# Designing a nanobody against a LeuA allosteric domain

The target was a 2-isopropylmalate synthase LeuA allosteric (dimerisation) domain-containing protein from Actinomycetota.

Target sequence: MFERPAIISIEESAAEDHTRVAITLSWHDERYRGEAVGLSDPALRPRLVGEATLRAVEQVAHNRIRLRLGAVATTDLGPSQVAMAQVELDGDNGPFVGSALLKDRDASAATVRAVLDAINRRLEQVL

Starting nanobody, numbered sequentially along the chain: QVQLVESGGGLVQAGGSLRLSCAASESISRFDFMGWFRQAPGPEREFVATISSDGSETYYRNSVKGRFTISRDNAKNTVYLQMNNMKPEDTAVYYCAASFRFSMLLAEQYDYWGQGTQVTVSS

Structure prediction before any mutation:
């Protein structure tokens, strides 16, 4: 089974006109941080979470890959909610799609997991 | 090696309009986001507006929302800022900026910058 980066923290801070999201991942006893900043708009929050996650993953890979977020969404699936992410990798066929169930209505954590799920097998090839 | 050149600045009376243009030396479809910042007398550049590579996402500073419109014309490698109902507070040097990734509010995340064009709004 491929070992995967683990989520250490998801930090969200909002000022009146902007929101900062920082994601910290763990890989082989090292920590890697990614950030994204955007307007304080609830609709933008999942995009910021996804962007910060990709920035952290690029640090895990020591910038050997460049990742672009195509889309993020959360949707109902019967009694559950699912986060979905579409990710593109420079120089590869795409897009790649990942998903994760929300736990305790935590959309941010689910979005991080969906992004990681989308790129899991490609990340294995560079780590 | 990417060059961005702003034009369209000048003097306008309060309530008036100006349109700024930013011409790029190569295809603007390469950038994930392009945008406008401004710097009034003082040290800080403030975010004004940004637009995604395909034009589907636009974001504005709250103080200009409804008055300013960002757009792009990929065939002309040009980004525009239409500024309507201008106020003295809009007086600044306006800069065009471009980034290879999602970037919105933080000037330091933009990779390329123009030289700036002065906009002055008289009361």
């Amino acid at each position: 089974m491929f070992e995967r980066p683990a989520i250490i923290s998801i930090e969200e801070s909002a000022a009146e006109d902007h929101t900062r999201v920082a994601i910290t991942l763990s890989w082989h006893d090292e920590r890697y941080r990614g950030e994204a900043v955007g307007l304080s708009d609830p609709a933008l929050r999942p995009r910021l979470v996804g962007e910060a996650t990709l920035r952290a993953v690029e640090q895990v890979a020591h910038n050997r890959i460049r990742l672009r977020l195509g889309a993020v969404a959360t949707t109902d699936l019967g009694p559950s909610q699912v986060a979905m992410a579409q990710v593109e990798l420079d120089g590869d066929n795409g897009p790649f799609v990942g998903s994760a169930l929300l736990k305790d209505r935590d959309a941010s954590a689910a979005t991080v997991r969906a992004v990681l799920d989308a790129i899991n097998r490609r990340l294995e090839q560079v780590l | 090696q990417v060059q961005l050149v702003e034009s369209g600045g000048g003097l306008v009376q309060a309530g008036g309009s100006l349109r700024l243009s930013c011409a790029a030396s190569e295809s603007i479809s390469r950038f994930d986001f392009m945008g406008w910042f401004r710097q009034a007398p003082g040290p800080e550049r403030e975010f004004v507006a940004t637009i995604s590579s395909d034009g589907s996402e636009t974001y504005y500073r709250n103080s200009v929302k409804g008055r300013f419109t960002i757009s792009r014309d990929n065939a002309k490698n040009t980004v525009y800022l239409q500024m309507n109902n201008m106020k003295p507070e809009d007086t600044a040097v306006y800069y065009c900026a471009a980034s290879f990734r999602f970037s919105m509010l933080l000037a330091e995340q933009y990779d390329y910058w123009g030289q700036g064009t002065q906009v002055t709004v008289s009361s």

All structures and effects of sequence changes were inferred by computation, not measured.

## Step 1: R101H

Introducing R101H was predicted to weaken binding. The binder's Arg101, in CDR3, had formed a salt bridge with target Glu58, despite lying near the target's positive Arg55 and Arg66. Histidine is shorter and mostly neutral, probably a poor partner for Glu58, and the variant could not be placed reliably.

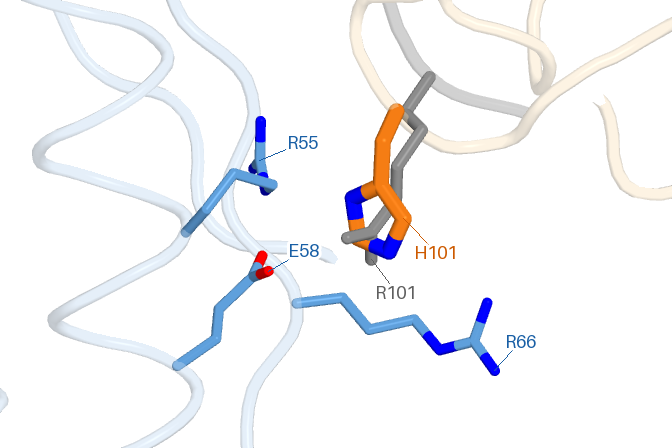
R101H near target Arg55, Glu58 and Arg66, with the old side chain gray, the new one orange and target residues blue. Each close-up shows one of several predicted models, with close polar atoms joined by dashes; the description keeps to bonds found in a majority of the models.

## Step 2: L105Y

Computationally, the binder carrying L105Y bound better than the starting sequence, and it became the working design. Leu105 in CDR3 had rested against target His18, Val37, Gly38 and Leu39. Tyrosine kept most of that packing and hydrogen-bonded to target Asp17, suggesting that a polar group suited this spot.

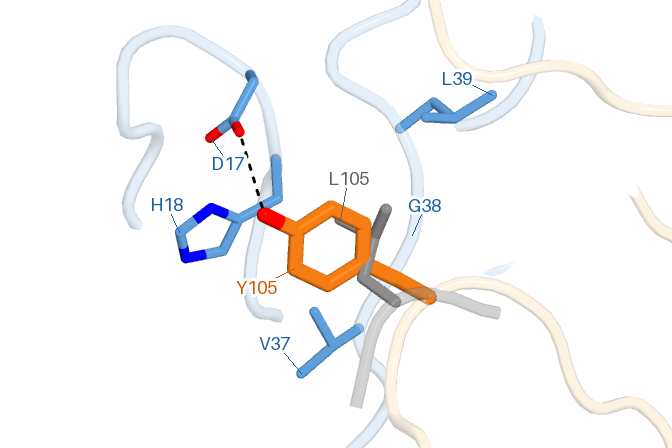
L105Y with target Asp17, His18, Val37, Gly38 and Leu39.

## Step 3: F102K

The prediction for F102K was much looser binding than the working design's. Phe102 in CDR3 had lain against the target's helical residues Arg47, Leu48 and Glu51. Lysine gave no dependable pose; a flexible, charged chain probably could not replace the ring's broad nonpolar face.

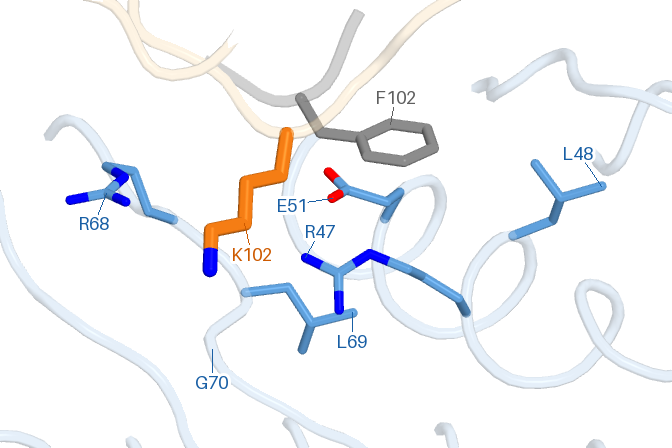
F102K with target Arg47, Leu48, Glu51 and neighboring residues.

## Step 4: E57H/F100Y

As a result of E57H/F100Y, predicted affinity decreased. In CDR2, Glu57 had formed a salt bridge with target Arg47, whereas histidine found no stable partner. In CDR3, Tyr100 leaned on target Arg66 without Phe100's backbone hydrogen bond to it, and the binder's Tyr105 lost contact with target Gly38. Either change could have been responsible.

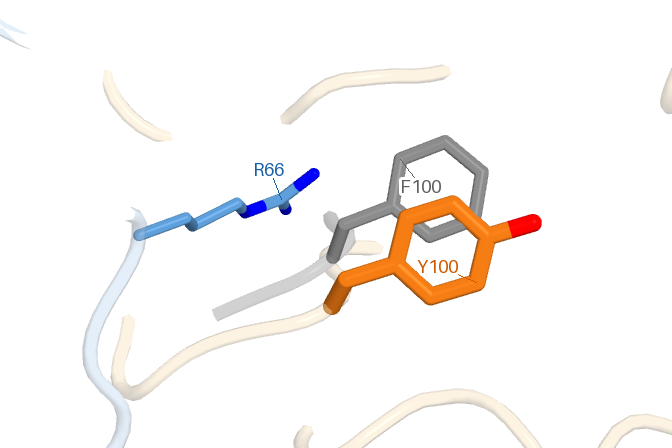
F100Y beside target Arg66.

## Step 5: F100P/S103A

What F100P/S103A produced was tighter modelled binding, and both changes entered the working design. Pro100 preserved the backbone hydrogen bond to target Arg66, while neither serine nor alanine at CDR3 position 103 consistently touched the target. The contacts did not explain the gain. Proline may have stiffened the loop, but its effect was not isolated.

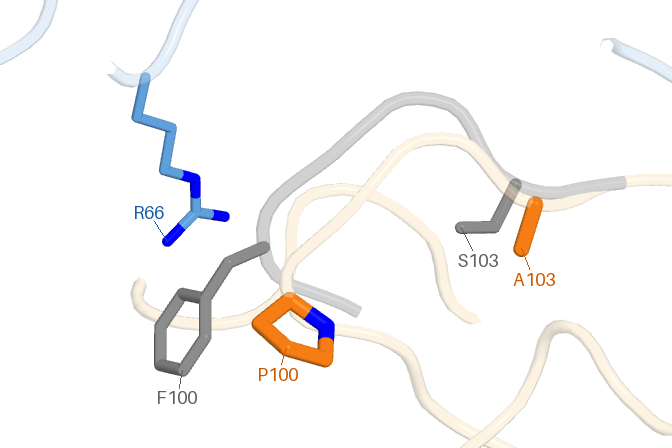
F100P/S103A with target Arg66.

## Step 6: Y59V

Introducing Y59V was predicted to weaken binding sharply. Tyr59 in CDR2 had packed against target Leu44. Valine touched both Leu44 and Leu39, but the binder's Phe102 lost contact with target Arg47. The larger ring may have helped seat the neighboring parts of the interface.

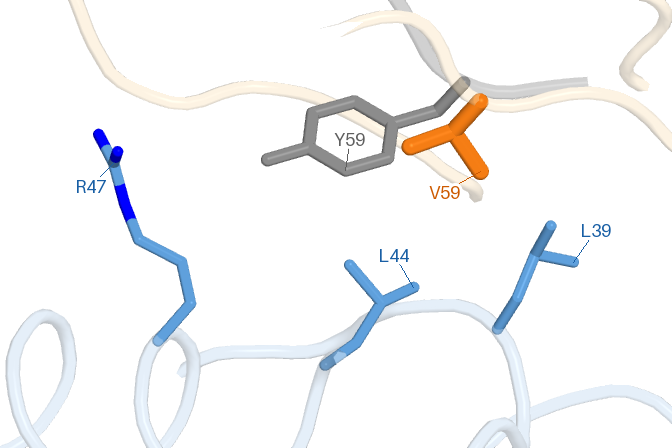
Y59V with target Leu39, Leu44 and Arg47.

## Step 7: P100D/F102V

Computationally, the binder carrying P100D/F102V bound far less favorably than the working design. Pro100 had hydrogen-bonded to target Arg66 and Phe102 had covered the helical patch, but the variant had no trustworthy pose. Aspartate removed proline's rigidity and valine removed the ring, so the cost could not be assigned to either.

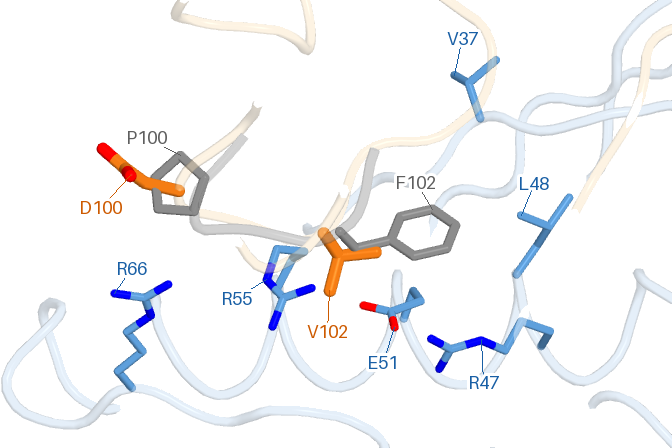
P100D/F102V laid onto the earlier design's pose, with target Val37, Arg47, Leu48, Glu51, Arg55 and Arg66.

## Step 8: Y59L/F102W

The prediction for Y59L/F102W was much looser binding. The change replaced both Tyr59, against target Leu44, and Phe102, against target Arg47, Leu48 and Glu51, and the resulting placement was uncertain. Leucine may have been too small, tryptophan too bulky, or both.

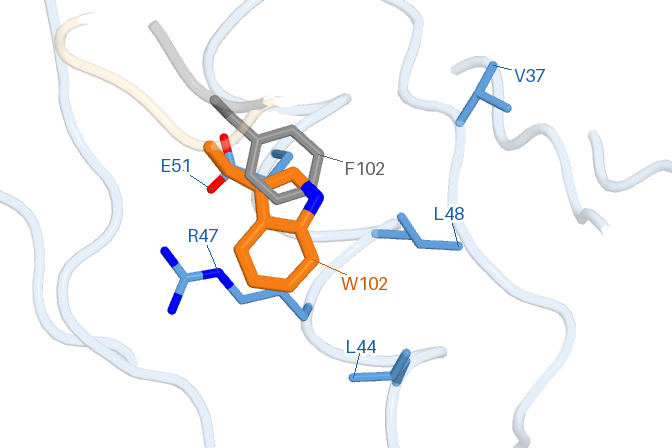
F102W with target Val37, Leu44, Arg47, Leu48 and Glu51.

## Step 9: Y105S

As a result of Y105S, predicted affinity increased, and serine joined the working design. Tyr105 had hydrogen-bonded to target Asp17 and packed against it, His18, Gly38 and Leu39. Serine touched only Leu39, but the binder's Gln109 gained a hydrogen bond to the backbone of target Val37. The Asp17 bond was thus dispensable, and a smaller residue may have let CDR3 settle against the target's strand.

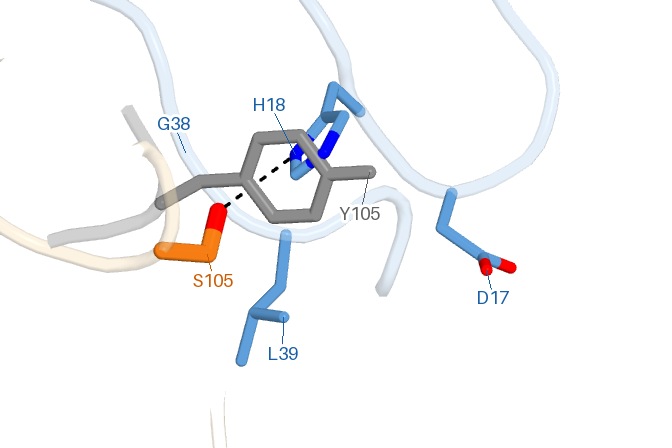
Y105S with target Asp17, His18, Gly38 and Leu39.

## Step 10: R101Q/F102Y

What R101Q/F102Y produced was far weaker modelled binding, without a reliable pose. Glutamine lacked the charge that had paired Arg101 with target Glu58. Tyrosine added a hydroxyl to the ring that had fitted against target Arg47, Leu48 and Glu51. Either could have unsettled the loop.

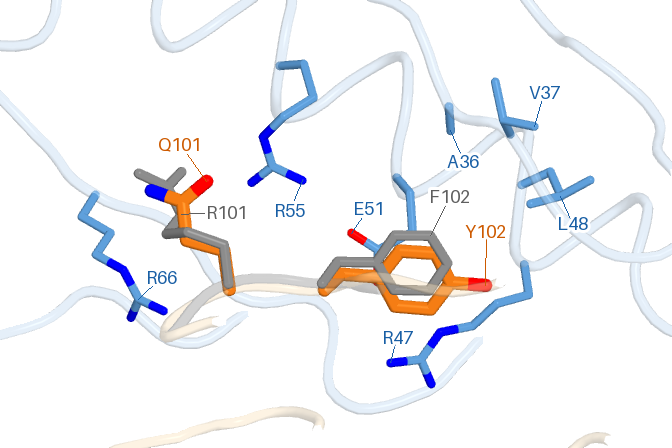
R101Q/F102Y with target Arg47, Leu48, Glu51, Arg55, Arg66 and nearby residues.

## Step 11: F102I

Introducing F102I was predicted to weaken binding greatly. Phe102's packing on the target helix gave way to an uncertain placement. Since isoleucine is also nonpolar, hydrophobicity alone appeared insufficient; branching next to the backbone gives it a very different shape from a flat ring.

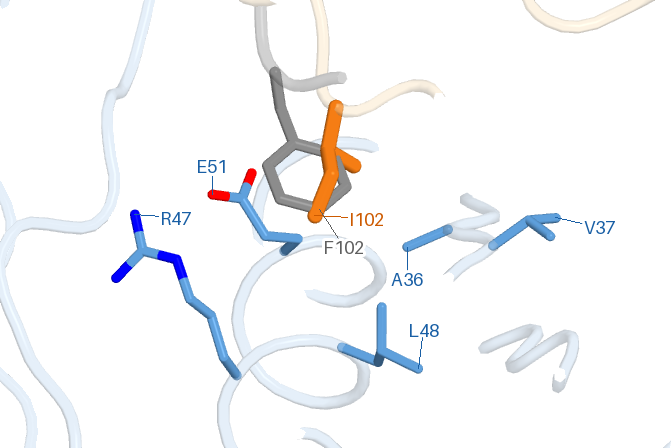
F102I with target Ala36, Val37, Arg47, Leu48 and Glu51.

## Step 12: F102L

Computationally, the binder carrying F102L bound less favorably than the working design. Leucine kept Phe102's contact with target Glu51 but lost Arg47 and Leu48. The binder's Arg101 gained packing on target Arg55, while its Ser105 left target Leu39. Leucine branches at the same carbon as phenylalanine, which may explain why it cost less than isoleucine.

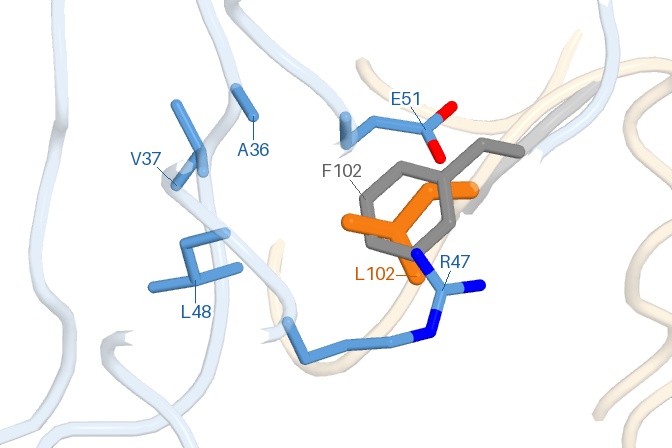
F102L with target Ala36, Val37, Arg47, Leu48 and Glu51.

## Step 13: Y59E

The prediction for Y59E was much looser binding. Glutamate traded Tyr59's contact with target Leu44 for one with Leu39 and brought a negative charge near target Asp41. The binder's Glu57 gained packing on target Arg47. Repulsion may have contributed, but neutral valine had also fared badly, pointing to loss of the tyrosine as the shared problem.

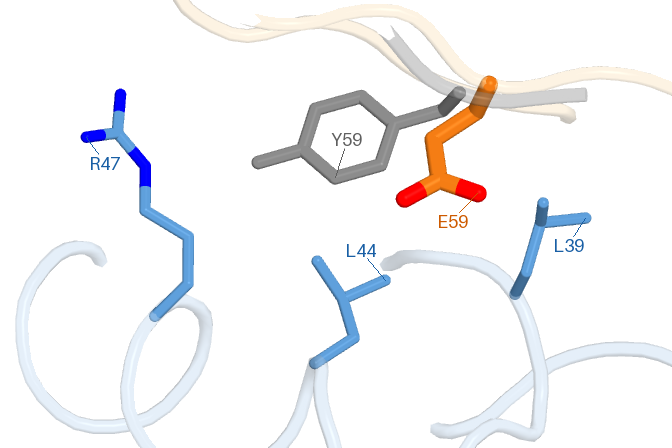
Y59E with target Leu39, Leu44 and Arg47.

## Step 14: P100F/S105L

As a result of P100F/S105L, which restored the starting residues at both positions, predicted affinity decreased. Phe100 kept proline's backbone hydrogen bond to target Arg66. Leu105 reached target His18, Val37 and Gly38 as well as the Leu39 that serine had touched. Broader contact did not bring a better prediction, though the two reversions could not be separated.

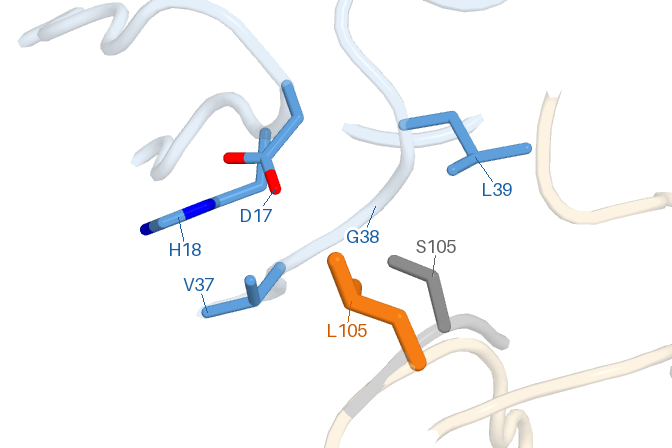
S105L with target Asp17, His18, Val37, Gly38 and Leu39.

## Step 15: D32G

What D32G produced was weaker modelled binding. Asp32 in CDR1 had formed a salt bridge with target Arg68, and glycine made no lasting contact. Losing that side chain probably mattered, and glycine may also have loosened the loop.

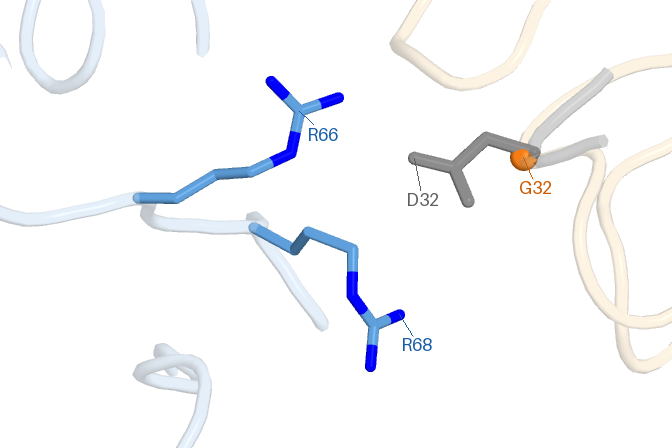
D32G with target Arg66 and Arg68.

## Step 16: D32E

Introducing D32E was predicted to leave binding about the same, and the working design kept aspartate. The longer glutamate packed against target Arg68 instead of forming Asp32's salt bridge. An acidic side chain near that arginine seemed sufficient, even without the exact pairing.

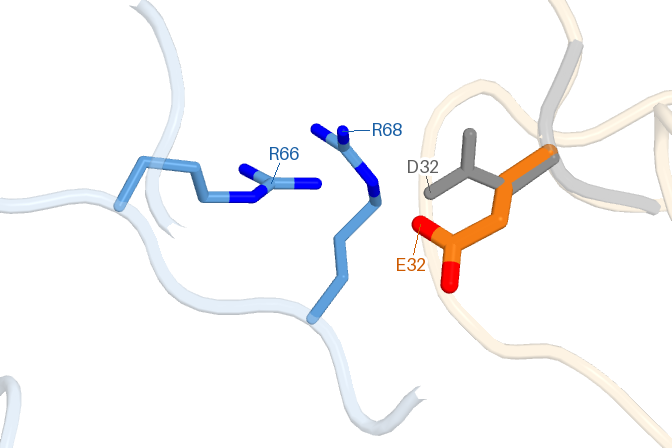
D32E with target Arg66 and Arg68.

## Step 17: R101L

Computationally, the binder carrying R101L bound less favorably than the working design. Arg101 had paired with target Glu58 and lain along Arg66, whereas leucine only grazed Arg66. As with histidine, losing arginine's reach and charge apparently outweighed any relief from repulsion by target Arg55 and Arg66.

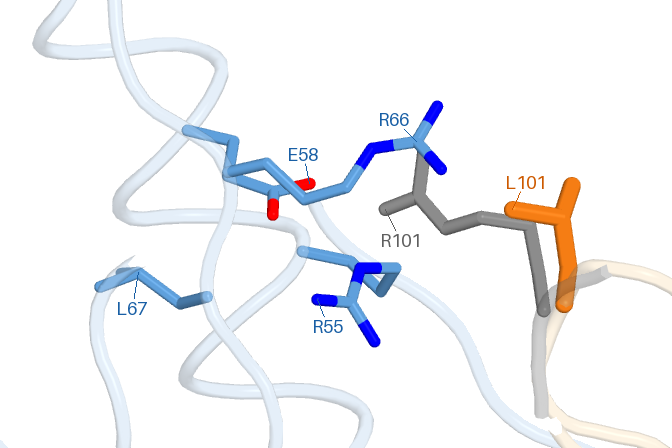
R101L with target Arg55, Glu58, Arg66 and Leu67.

## The final design and what the target wants

The best design carried F100P/S103A/L105S relative to the start. It had a confidently modelled interface and was predicted to bind far better than the starting nanobody.

Final sequence: QVQLVESGGGLVQAGGSLRLSCAASESISRFDFMGWFRQAPGPEREFVATISSDGSETYYRNSVKGRFTISRDNAKNTVYLQMNNMKPEDTAVYYCAASPRFAMSLAEQYDYWGQGTQVTVSS

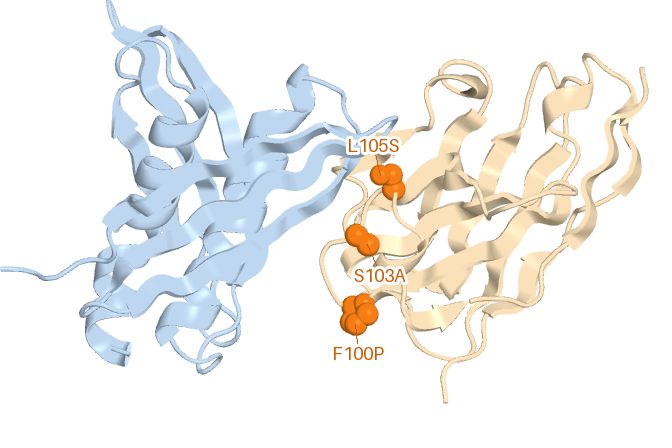
The final complex, with the target pale blue, the binder pale orange and the side chains that differ from the start as orange spheres.

The predictions favored two aromatic anchors on the binder: Phe102 against target Arg47, Leu48 and Glu51, and Tyr59 against target Leu44. Around them, they favored complementary charges, with Arg101 facing target Glu58 and an acidic residue at position 32 facing target Arg68. Glu57 paired with target Arg47, although it was never changed alone.

Within CDR3, the predictions favored Pro100 together with Ala103, retaining the backbone hydrogen bond to target Arg66, and a small serine at position 105. The binder's Met104, Leu106, Gln109 and framework Phe47 completed the contact around target His18 and Val37 to Leu39, but their side-chain preferences were untested.

The predictions argued against aliphatic or charged replacements for either aromatic anchor, against giving up Arg101's charge, and against removing the side chain at position 32. They also cautioned against judging a residue by how much of the target it touches, since serine at 105 touched less than tyrosine and fared better.